Nanobody design against sigma-70 region 2

The target was region 2 of a sigma-70 protein from Sphingobacterium spiritivorum. The site was a helical surface that mixed aromatic and aliphatic side chains with polar ones.

Target sequence: MPKETDYNTLSDQQLMILIGQDDYAGFTALYLRHIQELIQYARRLHTDEEESNDFVQEVFASLWMRRHELNLDTPLAWLYMSVRKQMLHSLRKTKKQRQIH

Starting nanobody (VHH) sequence: EVQLQASGGGLVQAGGSLRLSCAASRSLFSLPLMGWYRQAPGKQRELVASILLPGVTHYPDSVKGRFAISRDNAENTVYLQMNSLKPEDTAVYYCNTKDYSRRDFWGQGTQVTVSS

Here is the predicted structure of the unmutated complex.
């Protein structure tokens, strides 16, 4: 992509199109745009701050690694759902461990 | 008042290696995106390595396979391992981070000179 692309003016959907074309700067823009909001969301659902940060980071890493297979109409909704899914999976593991009886 | 200090540059023969370091004080260093840039005389500053997340790194083709970025979060330090150096890698190298508003913070650069 040209250096003069103003990623700040692009929608999340437009960023995902560029990300699917291996535009790392586009991915960086999406990440920086939403990372704090997603971390705050994760912390409201889960009290372990470090684990919450890890879940959000794993979700973004997954988005980048799967960028050629994902076709997201609503990238932000996918990010929130993915964080929630990671946290619910973790909670099931913790609950299962406590309920070994 | 973010202070990033790049170090480890020097003069090296073609084919050699250097490892650059970038450290910041704990109180000023908490941002997630780190990068290494270089600027040769008369050229624009260009990205040579970026690390956003564990396992999420990026390199331009000119250095891919030769340069490796790594991050030590416990020490607030980012490294650039440069192998198989070529004269065209001669430049001032800078480390950089961005805040969540995408403002850039730059360290003082370190000169890398690769002789033939």
């Amino acid at each position: 992509m040209p250096k003069e692309t103003d990623y700040n003016t692009l929608s999340d959907q437009q960023l995902m199109i560029l990300i699917g074309q291996d535009d790392y700067a586009g991915f960086t823009a999406l990440y920086l745009r939403h990372i704090q909001e997603l971390i705050q969301y994760a912390r409201r659902l889960h009290t372990d701050e470090e684990e919450s940060n890890d879940f959000v980071q794993e979700v973004f890493a997954s988005l980048w690694m799967r960028r050629h297979e994902l076709n997201l109409d609503t990238p932000l909704a996918w990010l929130y759902m993915s964080v929630r899914k990671q946290m619910l999976h973790s909670l099931r593991k913790t609950k299962k461990q406590r309920q070994i009886h | 008042e973010v202070q990033l200090q790049a170090s480890g540059g020097g003069l090296v023969q073609a084919g050699g290696s250097l490892r650059l370091s970038c450290a910041a004080s704990r109180s000023l260093f908490s941002l997630p995106l780190m990068g290494w840039y270089r600027q040769a005389p008369g050229k624009q500053r260009e990205l040579v390595a970026s690390i956003l997340l564990p396992g999420v790194t990026h390199y331009p083709d000119s250095v891919k396979g030769r340069f490796a970025i790594s991050r030590d979060n416990a020490e607030n330090t980012v490294y650039l391992q440069m192998n198989s150096l070529k004269p065209e890698d001669t430049a001032v190298y800078y480390c950089n981070t961005k805040d969540y508003s995408r403002r850039d913070f730059w360290g003082q650069g370190t000169q890398v000179t690769v002789s033939s």

All structures and binding effects here came from computation, not experiment. Residues are numbered sequentially along each chain, without an antibody numbering scheme. Each step changed the running best, initially the starting nanobody, which could not be placed reliably on the target.

Step 1 combined H58T in CDR2 with Y100R in CDR3, replacing two binder rings whose contacts were unknown. The model output was impaired binding to the target. The variant had no reliable pose either, so the loss could not be traced to a contact or to one change.

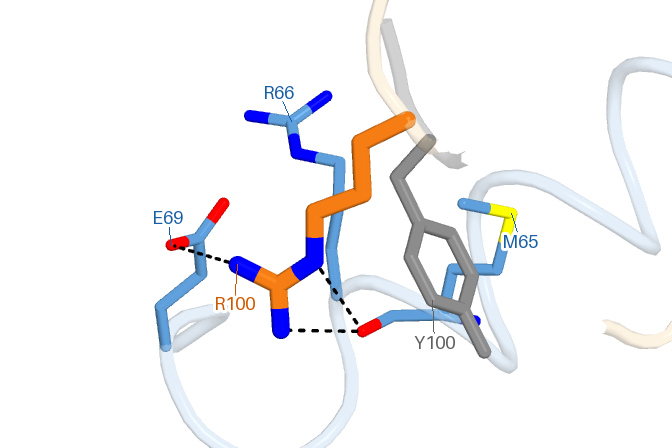
Y100R near target M65, R66 and E69, with the old binder laid onto the new pose (old side chain gray, new one orange, target residues blue). Here and below, any dashes link polar atoms that lie close in one sampled model; a bond that most other predictions lack is treated as absent in the text.

Step 2 made S50V in CDR2, swapping a small hydroxyl side chain for a branched hydrophobic one. Predicted affinity was compromised. The pose stayed uncertain, though the position may have needed the hydroxyl or lacked room for valine.

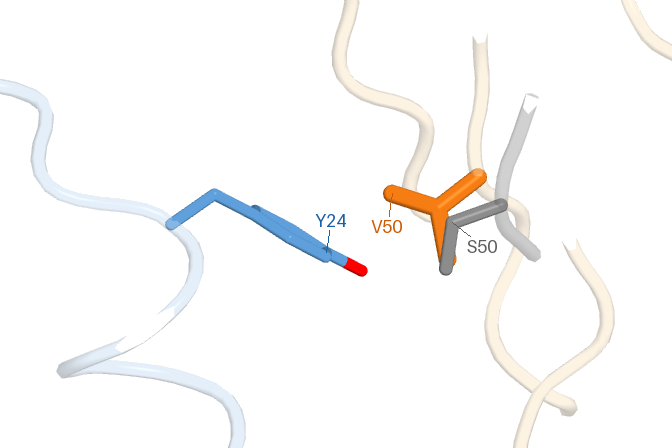
S50V beside target Y24.

Step 3 put a larger, aromatic residue into CDR2 with L53Y. The variant was predicted to bind about as well as the running best and was not kept. No dependable contacts emerged for the ring.

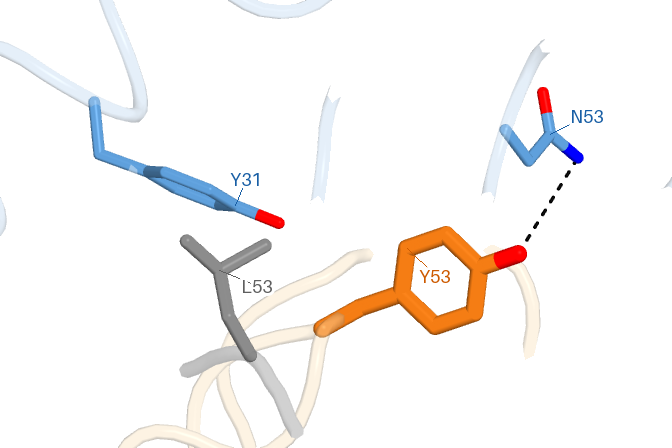
L53Y with target Y31 and N53, the old binder laid onto the new pose.

Step 4 paired P32I in CDR1 with L52G in CDR2. The pair was computed to be affinity-reducing. No contacts could be assigned, but removing a proline and adding a glycine could each have loosened a loop.

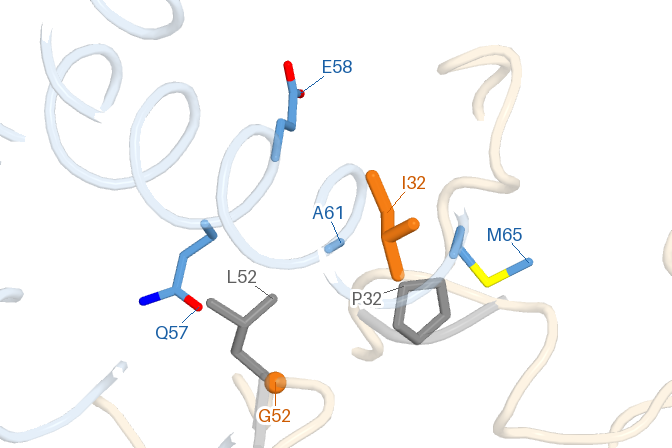
P32I and L52G with target Q57, E58, A61 and M65, the old binder laid onto the new pose.

Step 5 enlarged a small polar CDR2 residue with T57Y. In the model, this appeared to be neutral, and threonine stayed. The side chain may have pointed away from the target, although the pose was too doubtful to tell.

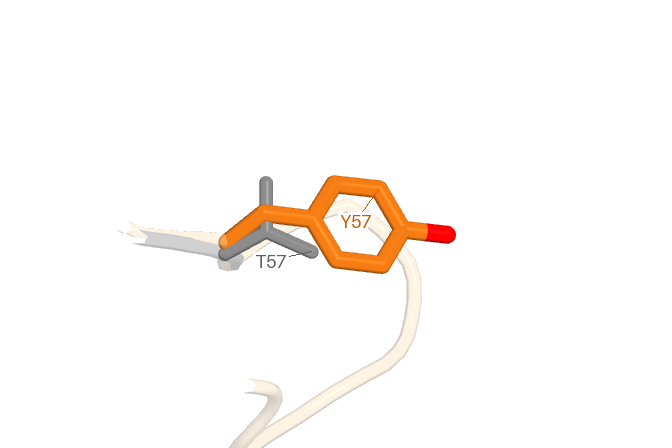
T57Y, with no target residue near enough to draw.

Step 6 added an acid to CDR1 with L33D and removed one from CDR3 with D99L. The model returned impaired binding. With neither design firmly placed, contacts offered no explanation.

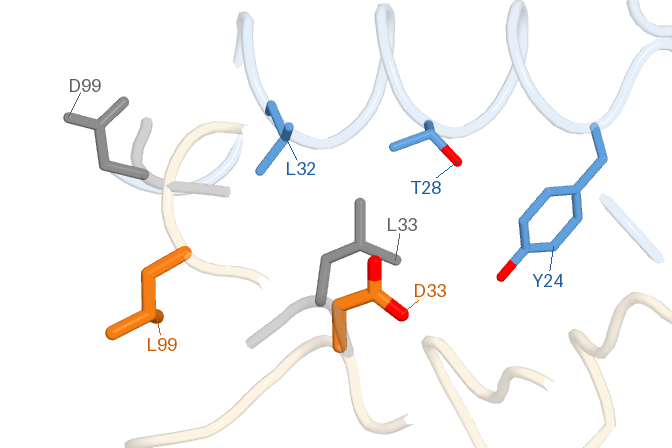
L33D and D99L with target Y24, T28 and L32.

Step 7 introduced two larger side chains, S30L in CDR1 and H58Y in CDR2. Predicted affinity was essentially unaltered, and the pair was set aside. The pose remained unresolved, and the changes could have been individually neutral or have offset each other.

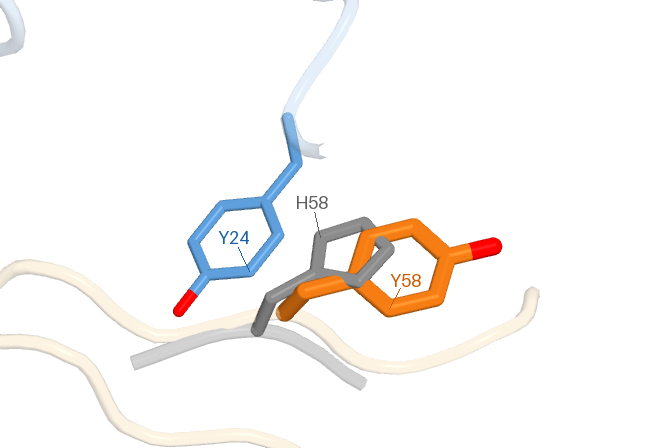
H58Y beside target Y24.

Step 8 traded a CDR3 ring for a short branched side chain with Y100V. This variant was expected to bind about as well, and tyrosine was retained. The ring seemed dispensable in this poorly placed design.

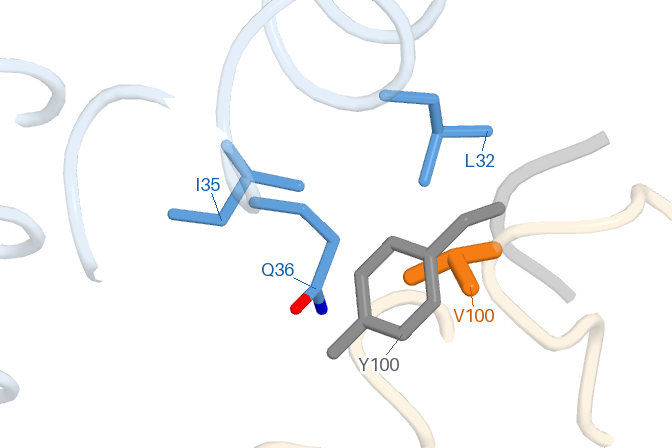
Y100V with target L32, I35 and Q36.

Step 9 put a charge at a hydrophobic CDR2 position with L52E. The change was modelled as affinity-reducing. Glutamate's contacts were unknown, but the result would fit a position that needed nonpolar bulk.

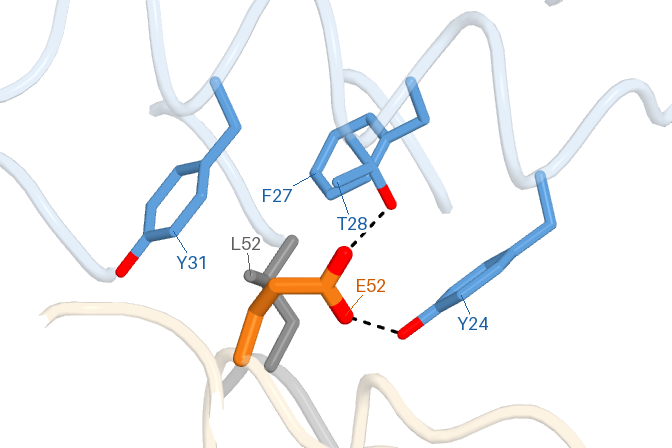
L52E with target Y24, F27, T28 and Y31.

Step 10 replaced adjacent CDR2 leucines with L52S and L53F. By prediction, the pair appeared to compromise binding, again without a trustworthy pose. L52S was the likelier cause, since binder position 53 had tolerated a ring and every variant lacking L52 had fared worse.

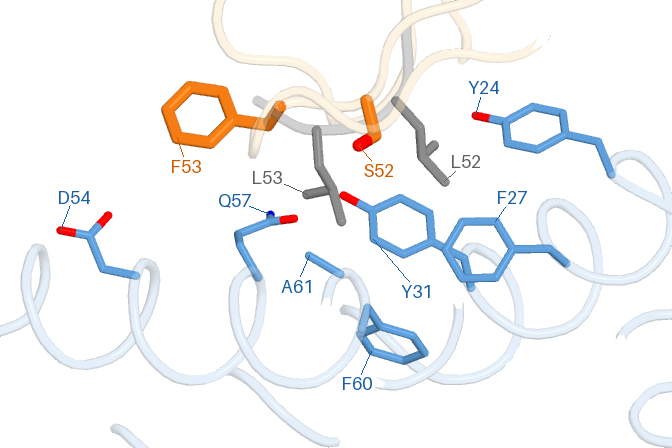
L52S and L53F among target Y24, F27, Y31, Q57 and F60.

Step 11, still on the starting nanobody, combined H58Y in CDR2 with S101N in CDR3. The model gave improved binding, and this became the running best, now with a credible pose. Binder Y58 rested against target Y24, while N101 made no lasting contact. Packing between the tyrosines plausibly helped, but H58Y had brought no gain alongside S30L, so neither change could take sole credit.

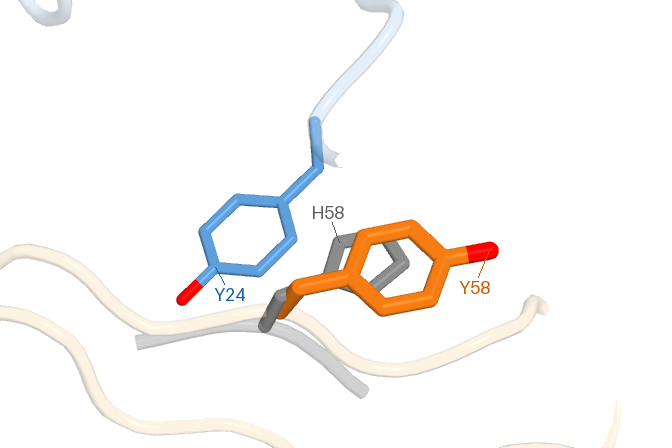
H58Y next to target Y24.

Step 12 made L53G in CDR2 and D99G in CDR3. Binder L53 had lain against target Y31, Q57, F60 and A61, whereas D99 had only grazed target L32. Predicted affinity was severely compromised, and the pose became uncertain. Lost leucine packing and more flexible loops were both plausible causes.

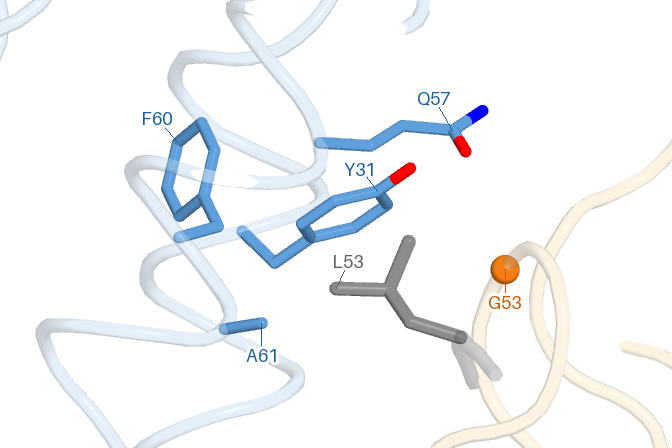
L53G with target Y31, Q57, F60 and A61, the variant laid onto the earlier pose.

Step 13 made Y100F, removing the hydroxyl from a CDR3 ring that had touched target L32, I35 and Q36. The variant was predicted to bind worse and could not be placed reliably. The contacts did not explain this, since the tyrosine had shown no hydrogen bond to the target, and valine had been tolerated in the starting design.

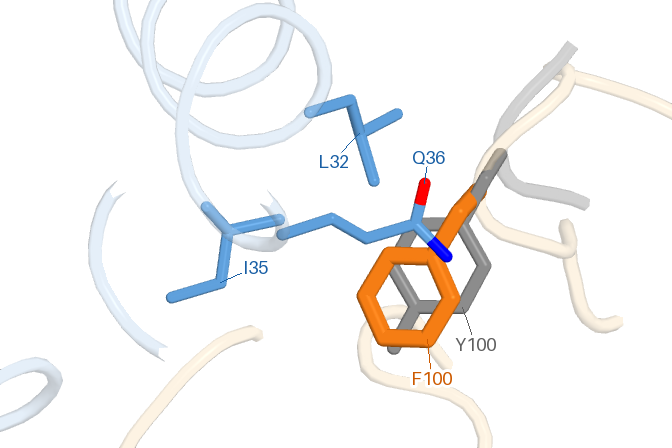
Y100F with target L32, I35 and Q36.

Step 14 combined Y100F with Y58D, which put an acid in place of the CDR2 ring lying on target Y24. The computed effect was affinity-reducing, with no settled pose. Because Y100F had been unfavorable alone, the part played by Y58D remained unclear.

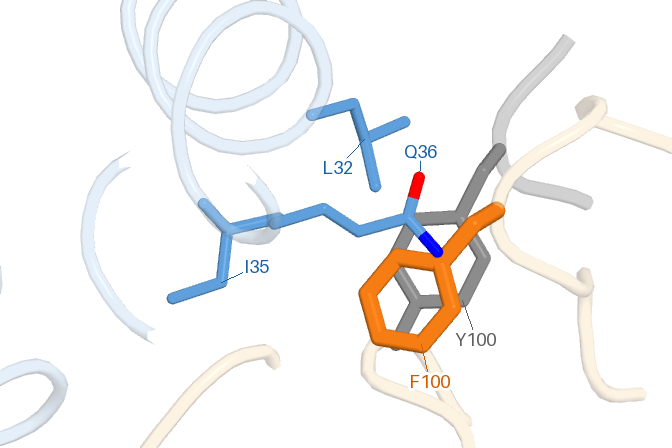
Y100F in the double variant, near target L32, I35 and Q36.

Step 15 made P54Y in CDR2, where proline had only brushed target Q57. In the model, this appeared to boost binding, and it was carried forward. Binder Y54 reached target I39, N53 and Q57, with a backbone hydrogen bond to Q57, so it probably helped by covering more surface. Elsewhere, binder P32 gained a backbone hydrogen bond to target Y31, binder L33 met target L32, and framework L47 met target Y24. Binder L53 lost its packing with target Y31 and Q57, as did binder V56 with target W64.

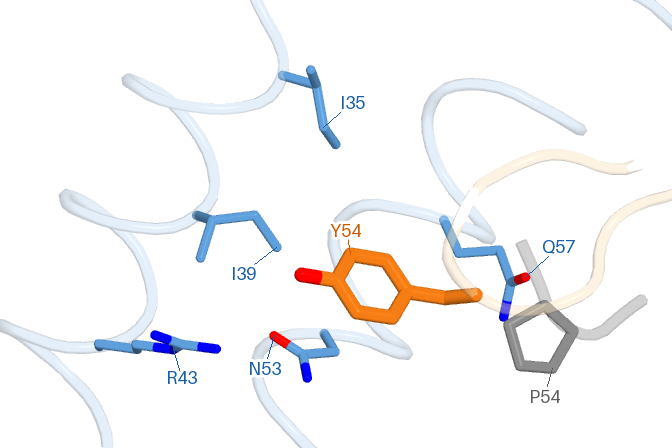
P54Y with target I35, I39, R43, N53 and Q57, the old binder laid onto the new pose.

Step 16 paired L33E in CDR1 with V56I in CDR2. Binder L33 had touched target T28 and L32, and V56 had sat against target Q57 and A61, with a backbone hydrogen bond to Q57. The model output was greatly improved binding, and both changes entered the running best.

Binder I56 touched target F27 and F60 as well as Q57 and A61, while E33 kept only target T28. The backbone hydrogen bond at binder position 56 disappeared, as did those from binder P32 and L53 to target Y31. Isoleucine may have filled the aromatic patch better, although its effect was not separated from that of L33E.

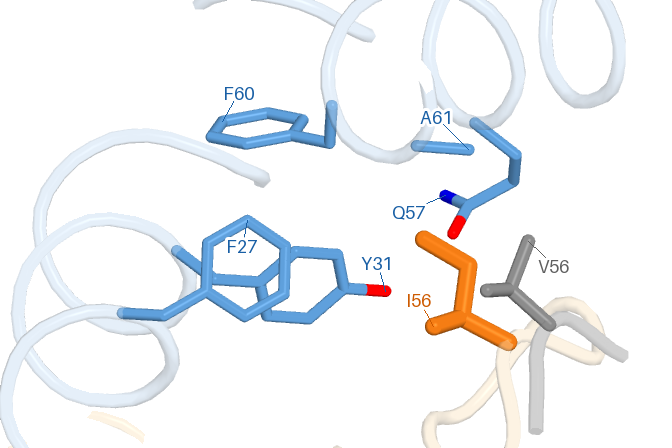
V56I with target F27, Y31, Q57, F60 and A61.

Step 17 made P32H in CDR1, where the binder's proline had rested on target L32. Computed affinity was sharply compromised, and no dependable pose remained. As with isoleucine earlier, the replacement may have cost the loop its shape or fitted poorly in proline's space.

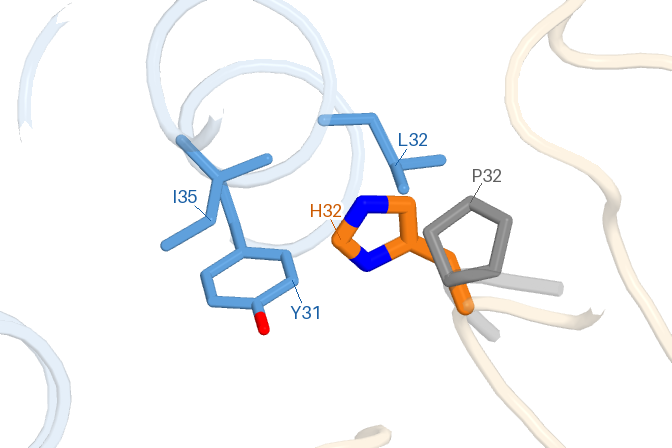
P32H with target Y31, L32 and I35.

Step 18 combined S50G in CDR2 with K98D in CDR3. Binder S50 had touched and hydrogen-bonded to target Y24, and K98 had leaned on target L32. The variant was predicted to bind far worse, and its placement was doubtful. Glycine, like valine earlier, lacked the hydroxyl, while aspartate reversed lysine's charge and shortened its reach, so either change could have been responsible.

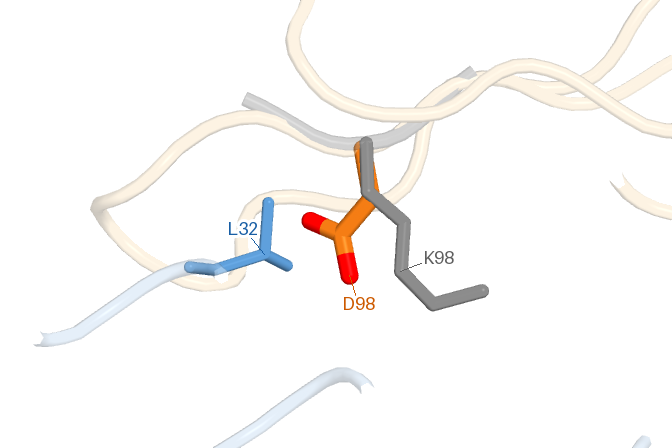
K98D beside target L32, the variant laid onto the earlier pose.

Step 19 made Y54G in CDR2 and Y100L in CDR3. Binder Y54 had covered target I39, N53 and Q57, and Y100 had met target I35 and Q36. By prediction, the pair appeared to compromise binding severely, leaving no clear pose. Losing the rings probably removed useful packing, though their shares could not be separated.

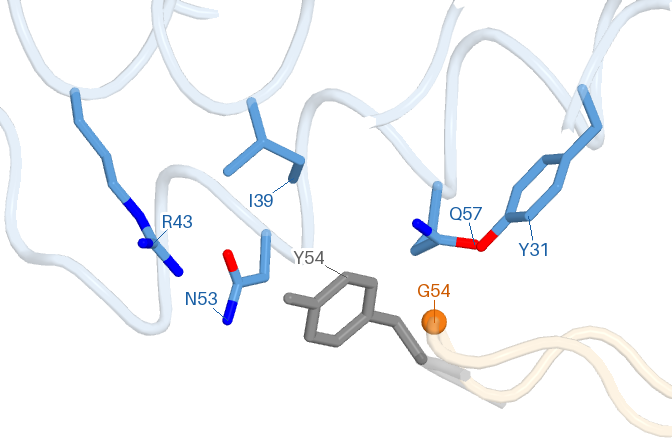
Y54G with target Y31, I39, R43, N53 and Q57, the variant laid onto the earlier pose.

The overall best was the design from step 16, carrying L33E, P54Y, V56I, H58Y and S101N. It was predicted to bind far better than the start, through a confidently modelled interface.

Final sequence: EVQLQASGGGLVQAGGSLRLSCAASRSLFSLPEMGWYRQAPGKQRELVASILLYGITYYPDSVKGRFAISRDNAENTVYLQMNSLKPEDTAVYYCNTKDYNRRDFWGQGTQVTVSS

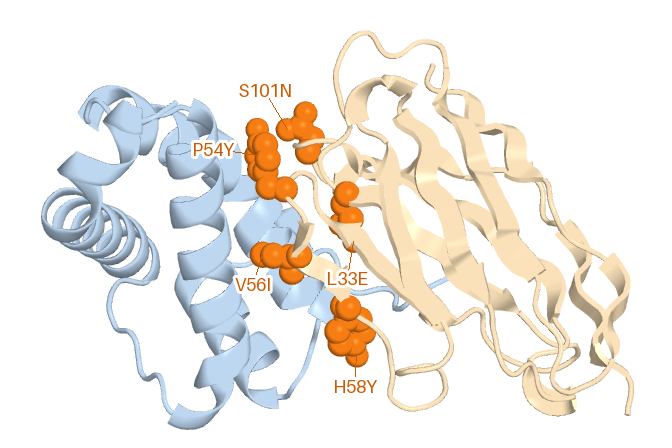
The final complex, with the target pale blue, the binder pale orange and side chains that differ from the start as orange spheres.

The predictions favored a CDR2 that spread aromatic and aliphatic side chains over the target's helices. Binder L52 lay on target Y31, Y54 on target I39, N53 and Q57, I56 on target F27, Q57, F60 and A61, and Y58 on target Y24 and W64. The binder's small, polar S50 hydrogen-bonded to target Y24, which framework L47 also touched. Of the retained changes, only P54Y was tested alone.

In the other loops, the favored design set a compact P32 and a long K98 against target L32, E33 against target T28, and Y100 against target I35 and Q36. Binder N101 made a backbone hydrogen bond to target N8. Binder R102, never varied, lay against target Y7, N8, A29 and L32 and hydrogen-bonded to T28 and the backbone of A25.

On the binder, the predictions argued against valine at 50, glutamate at 52, histidine at 32 and phenylalanine at 100. Every variant that put glycine into a loop also fared worse, although each carried a second change.